# A nanobody against a DUF6093 family protein

The target is a DUF6093 family protein from *Propionibacterium freudenreichii*, and the sequence used here may be just one domain of it.

Target sequence: MAAMTPEMLHKARAAFESTLTDTVTITRPTGTHLDANKTRVTDWTPVWTGAGLVQQSSWQTAVIDKAGLAKIVTTHIAKLPVSADVKPGDRITVTDSLDPANQHTWQVGADHSQGWAVLRRMQVDPV

The binding site consists mostly of strands, rich in threonine, spanning target residues T23 to T27, W44 to A51 and T93 to D96, with loop residues alongside. The binder is a 124-residue nanobody.

Starting binder: QVQLQESGGGLVQAGGSLKLSCTASGLISRIAIMGWFRQIARKKREFVASIWRVNGYTNYLDSVKGRFIISRDDAKNTLYLQMNSLKPEDTAVYYCAAKRGGPSPDKPEEYDYWGQGTQVTVSS

The predicted pose of the binder on its target:
Amino acid sequence: MAAMTPEMLHKARAAFESTLTDTVTITRPTGTHLDANKTRVTDWTPVWTGAGLVQQSSWQTAVIDKAGLAKIVTTHIAKLPVSADVKPGDRITVTDSLDPANQHTWQVGADHSQGWAVLRRMQVDPV
Amino acid sequence: QVQLQESGGGLVQAGGSLKLSCTASGLISRIAIMGWFRQIARKKREFVASIWRVNGYTNYLDSVKGRFIISRDDAKNTLYLQMNSLKPEDTAVYYCAAKRGGPSPDKPEEYDYWGQGTQVTVSS
Repeated sequence: MAAMTPEMLHKARAAFESTLTDTVTITRPTGTHLDANKTRVTDWTPVWTGAGLVQQSSWQTAVIDKAGLAKIVTTHIAKLPVSADVKPGDRITVTDSLDPANQHTWQVGADHSQGWAVLRRMQVDPV
Repeated sequence: QVQLQESGGGLVQAGGSLKLSCTASGLISRIAIMGWFRQIARKKREFVASIWRVNGYTNYLDSVKGRFIISRDDAKNTLYLQMNSLKPEDTAVYYCAAKRGGPSPDKPEEYDYWGQGTQVTVSS
């Protein structure tokens, strides 16, 4: 199987980035402050906005809940351009989507991207 | 298709205050950042203030920080700029602007939509 050249990678990235149909904004925790109730809350600083898409993964994960019952948990992946400024710990807010059910804020977890990847793929959980 | 309409400019004495308004209409759900820019004759447009839709985070030009306050009223789709402690060097045409995406809140070339401007004149 032939390895992907840099030129092929650039073309593949352009093609896949065109499929990102939603607008997303990435916010980053940069500090905390006290709210009116003296509760410490996180300062979320926006660092990037642009095209993106959050989709349910094609596979699901089982977890054990507080009652000891096995529960199937839907896994979500945020897809972003390779140039997106995203890190684990950030949040992604879908601010415009053709499907209004996608307009949520997501907590970014693990980075599933690879060095030759055509998109950034970040595991996300609903906030 | 986003339309922006500014109002609230005028003549004011140094030390005075003005509040600018900018009403947005059209496909405003796609706007990520709104901001104010100003232009003194024959100079480039200068960033003044911006506000991010996602959480209301604001950025300010250093020379106006503490004197100007940007805000939004989502119910009226209106952006505001409260300008306090005005100085003669604040004299300019002020423009409301909006952008769909990109990283920079302060680069006028990245803003997609512009109002026609409103004159602010601060006399000494």

Residues are numbered sequentially along each chain, without an antibody numbering scheme. All structures and effects below are computed, with each outcome resting on a model's assessment of the interface and none on measurement. Each step makes one swap in the reference, the best design up to that point.

## CDR2 on the target's strands

Step 1 is V54Y. Binder V54, in CDR2, rests against target T25 and T93. After the swap, the binder is predicted to bind more loosely, and valine stays. The model cannot place the variant reliably, so its contacts are unknown. A small branched side chain plausibly fits among the threonine methyl groups better than a bulky ring does.

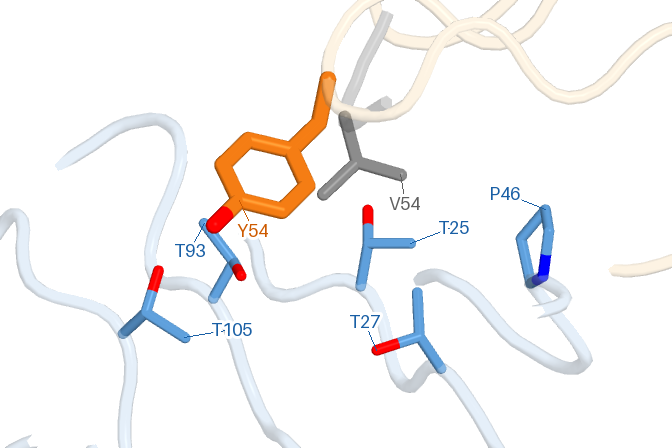
V54Y overlaid on the earlier design's pose near target T25 and T93, with the old side chain gray, the new one orange and target residues blue. Only one of the repeated predictions is pictured each time, with dashes for its possible hydrogen bonds; only those that persist from model to model count as bonds in the text.

Step 2, Y57E, changes a CDR2 tyrosine that lies against target T45 and P46. Predicted binding is worse than that of the reference, and the swap is dropped. Again no dependable pose emerges. Glutamate may be a poor neighbor for these uncharged residues, since a carboxylate is costly to shield from water.

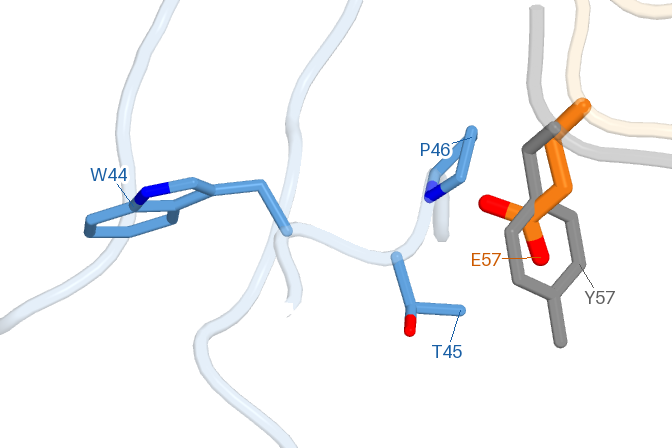
Y57E beside target W44, T45 and P46.

## The loops around target T49

Step 3 is A32G, which removes a CDR1 methyl group that sits against target T49. The variant shows a gain in predicted affinity and becomes the reference. G32 only grazes T49, but binder I33 now meets that residue, and binder S29 gains a hydrogen bond to target D96. Less bulk and more backbone freedom may let CDR1 settle differently, so a swap can matter through its neighbors.

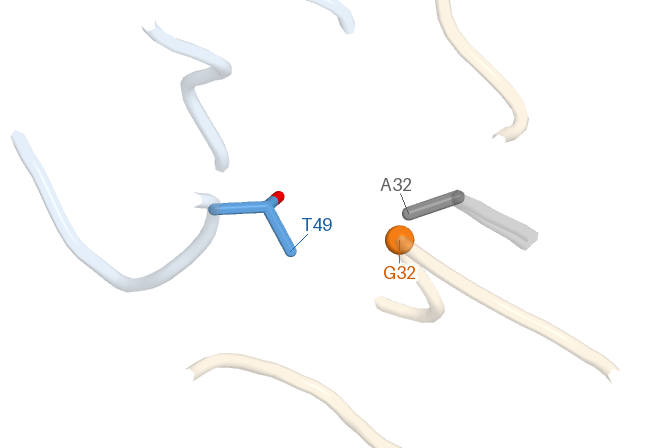
A32G next to target T49.

Step 4, N55W, replaces a CDR2 asparagine that hydrogen-bonds to the backbone of target W44. In silico, affinity declines sharply, and asparagine is kept. The variant has no trustworthy pose. A large indole probably cannot reproduce the geometry of a short amide reaching the target's main chain.

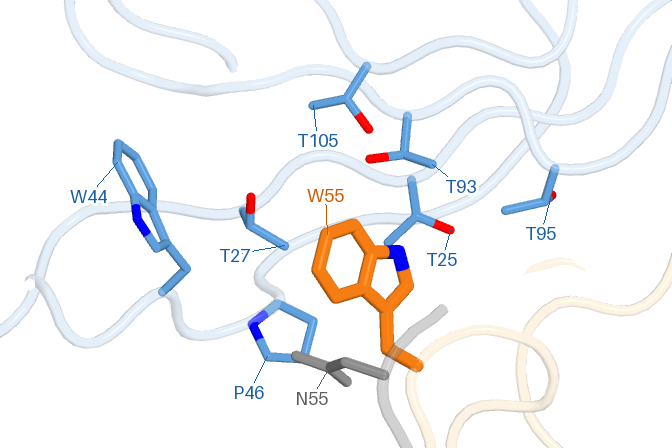
N55W superimposed on the earlier pose, with target T27, W44 and P46 among the residues drawn.

Step 5 is G101Q in CDR3, where the glycine only brushes target T49 and G50. The binder is now expected to bind tighter, so the swap joins A32G in the reference. Q101 lies against target W48 and G50 and hydrogen-bonds to the backbone of A51. Glutamine seems to suit this spot because its methylene groups cover surface while its amide finds a main-chain partner.

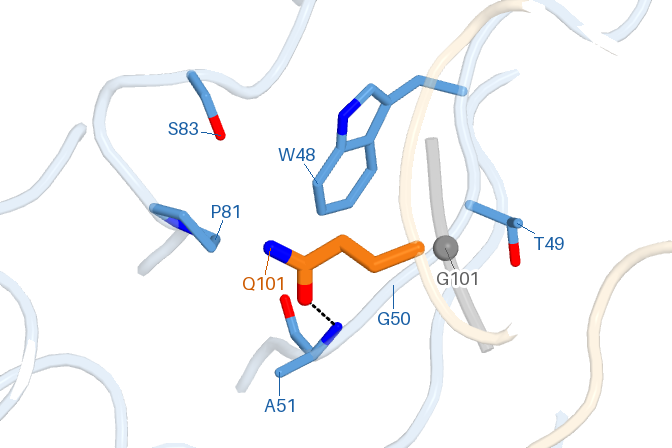
G101Q with target W48, T49, G50 and A51.

## CDR2 near target P46 and T25

Step 6, N55R, returns to the binder asparagine that bonds to the W44 backbone. Modelled binding is far worse than that of the reference, and the swap is discarded. No reliable pose is found. Arginine is a good hydrogen-bond donor, but like tryptophan it is much larger than asparagine, which suggests that reach and fit matter here as much as the ability to bond.

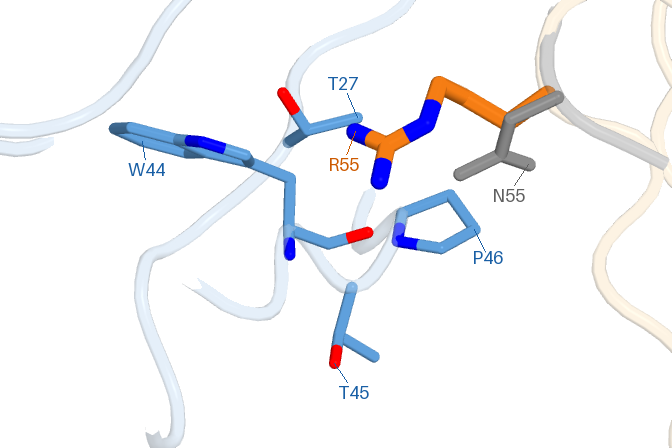
R55 from the N55R swap, set on the earlier pose near target W44, T45 and P46.

Step 7 is Y57S, removing the binder ring that covers target T45 and P46. The variant shows essentially no change in predicted affinity, so the reference keeps tyrosine. S57 still touches P46 but loses T45, while binder V54 gains contact with P46. The ring thus appears dispensable, and the loss with glutamate more likely reflects that residue's charge or shape.

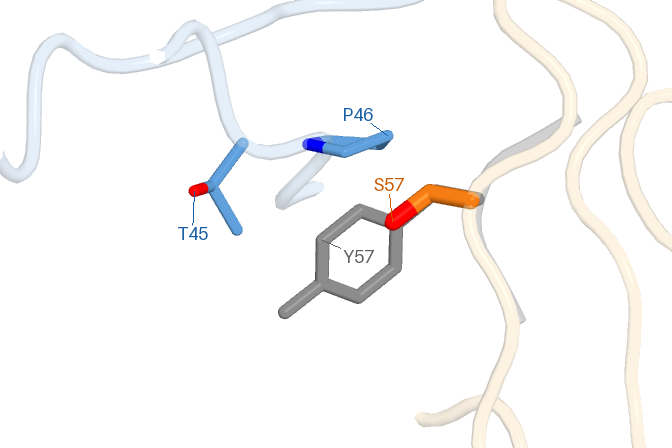
Y57S alongside target T45 and P46.

Step 8, V54Q, alters the binder valine, which in the current reference touches target T25, T93 and T95. Computed affinity falls steeply, and valine remains. The variant's placement is uncertain. A longer, flexible side chain with a polar tip may fit the threonines less snugly than valine does.

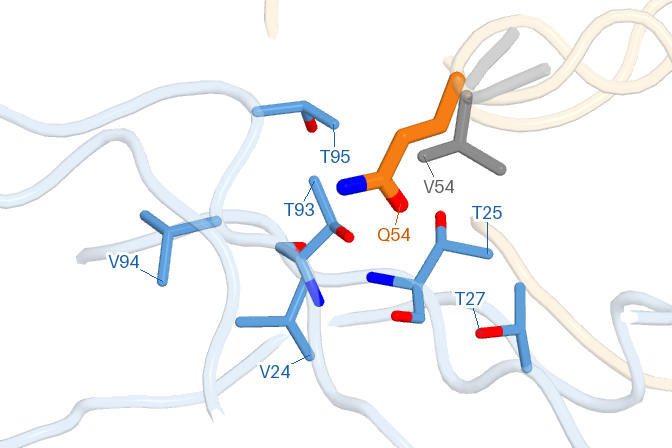
V54Q laid over the earlier pose, among target T25, T93 and T95.

## Charged residues in CDR1 and CDR3

Step 9 is R30A. Binder R30, in CDR1, forms a salt bridge with target D96 in the starting design, but in the current reference it hydrogen-bonds to the backbone of T21. With alanine, the binder is predicted to bind much more loosely, and arginine is retained. Without a credible pose, the cause is open. It need not be that hydrogen bond, since arginine may also support the loop or supply useful charge near target D22 and D96.

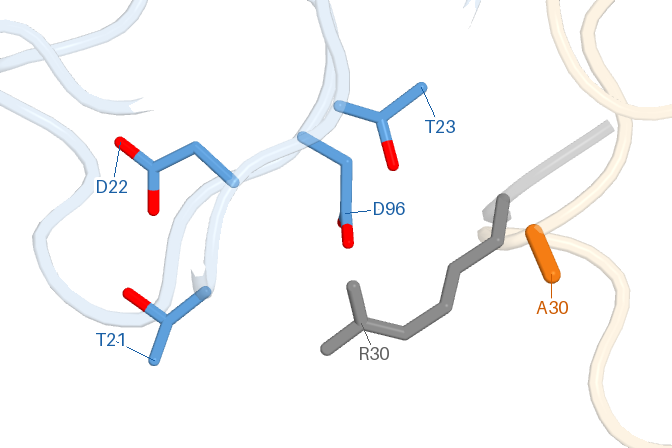
R30A overlaid on the earlier pose, with target T21, D22, T23 and D96.

Step 10, K107R, exchanges a CDR3 lysine that has no stable contact with the target. Predicted binding is far worse than that of the reference, so lysine stays. The model cannot dock the variant with confidence, and the contacts do not explain the loss. An indirect effect on CDR3 shape is one possibility.

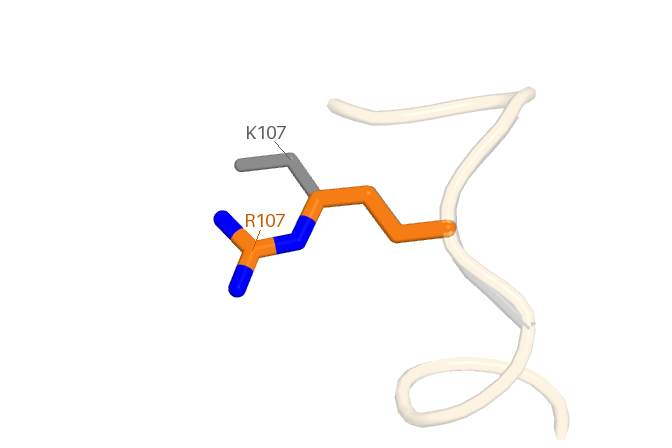
K107R superimposed on the earlier pose, with no target residue near enough to be drawn.

## CDR3 along target W48 to A51

Step 11 is Q101R, replacing the binder glutamine that touches target W48 and G50 and bonds to the A51 backbone. The variant shows a loss of predicted affinity and is set aside. R101 makes only glancing contact with T49 and G50, much as the original glycine did. Length alone is evidently insufficient, and the neutral amide probably matches this backbone site better than a guanidinium group.

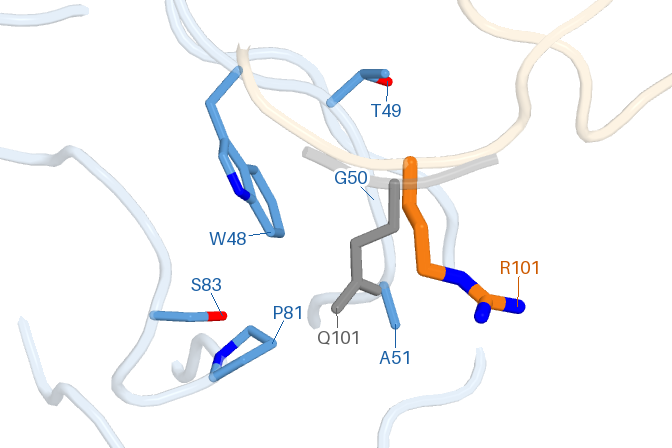
Q101R near target W48, T49, G50 and A51.

Step 12, Q101P, changes the same binder glutamine, with its contacts to W48, G50 and A51. In silico, affinity drops far below the reference, and glutamine is kept. No convincing pose results. Proline has no side-chain amide, and its ring restricts the backbone. That could disturb neighboring binder G102, which forms a main-chain hydrogen bond with target T49.

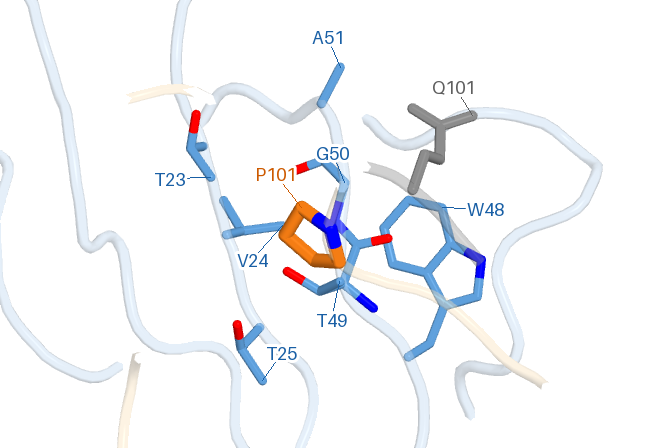
Q101P placed on the earlier pose beside target W48 to A51.

## The threonine patch and its borders

Step 13 is V54N, at the binder valine nestled against target T25, T93 and T95. The binder is expected to bind much more loosely, and the reference is unchanged. This variant also lacks a reliable pose. Asparagine is close to valine in size, so excess bulk cannot account for every loss here. Together, the tyrosine, glutamine and asparagine results suggest a need for a side chain that is both compact and nonpolar.

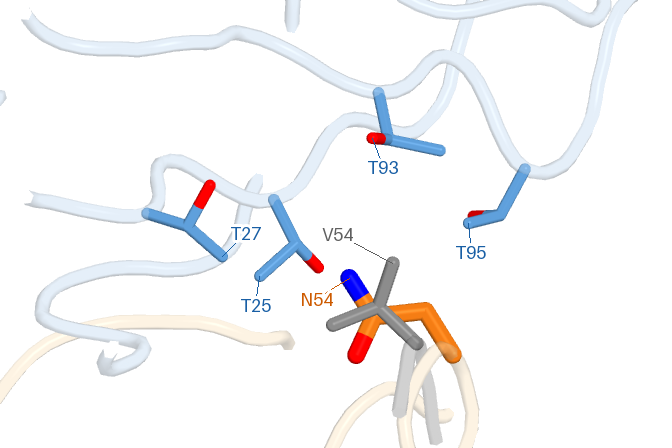
V54N overlaid on the earlier pose, with target T25, T27, T93 and T95.

Step 14, S29A, removes a CDR1 hydroxyl from a residue that touches and hydrogen-bonds to target D96. Computed binding is better than that of the reference, and the swap is carried forward. A29 still touches D96, but the hydrogen bond is gone, as is the one from binder R30 to the T21 backbone. The contacts offer no clear reason for the gain. Exposed hydrogen bonds compete with water and may contribute little, and R30's value apparently does not rest on its bond to T21.

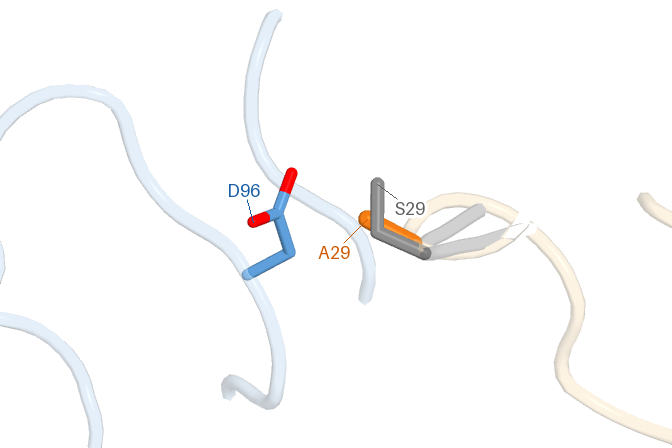
S29A next to target D96.

Step 15 is W52V in CDR2, where the tryptophan spreads across target T25, P46, V47, W48 and T49. The variant shows a large loss of predicted affinity, and tryptophan stays. Its pose is unresolved. Valine is hydrophobic too, but is probably too small to span the neighboring strands as the indole does.

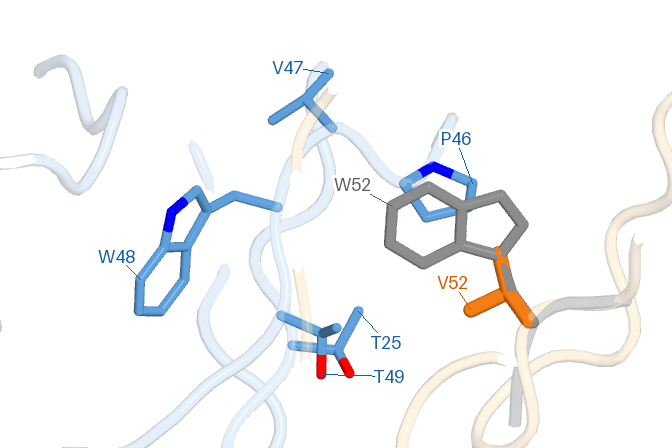
W52V superimposed on the earlier pose, with target T25 and P46 to T49.

## The resulting design

The best design overall carries S29A/A32G/G101Q. It is predicted to bind far better than the starting nanobody, although confidence in its modelled interface is only moderate.

Final binder: QVQLQESGGGLVQAGGSLKLSCTASGLIARIGIMGWFRQIARKKREFVASIWRVNGYTNYLDSVKGRFIISRDDAKNTLYLQMNSLKPEDTAVYYCAAKRQGPSPDKPEEYDYWGQGTQVTVSS

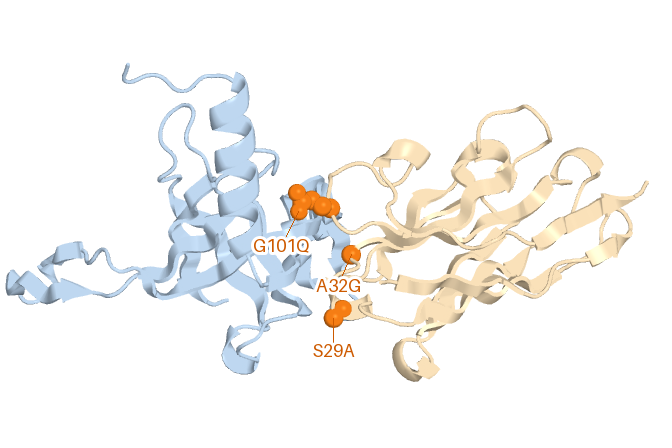
The whole final complex, with the target pale blue, the binder pale orange and side chains that differ from the start shown as orange spheres.

## What this target wants from a binder

The predictions favor close-fitting side chains on the target's strands, combined with hydrogen bonds to its backbone. In CDR2, that means a broad aromatic at binder position 52 over target T25 and P46 to T49, a compact nonpolar residue at 54 against T25 and T93, and a short amide at 55 for the W44 backbone. Position 57 accepts tyrosine or serine.

In CDR3, they favor glutamine at 101, reaching target W48, G50 and the A51 backbone, beside the main-chain bond from binder G102 to target T49. In CDR1, they favor alanine at 29 against target D96 and glycine at 32, with binder I33 meeting target T49. Binder R30 and K107 are best kept, though neither makes a steady target contact in the final model.

The swaps to avoid, by these predictions, are a small residue at 52, bulky or polar residues at 54, large residues at 55, glutamate at 57, and arginine or proline at 101.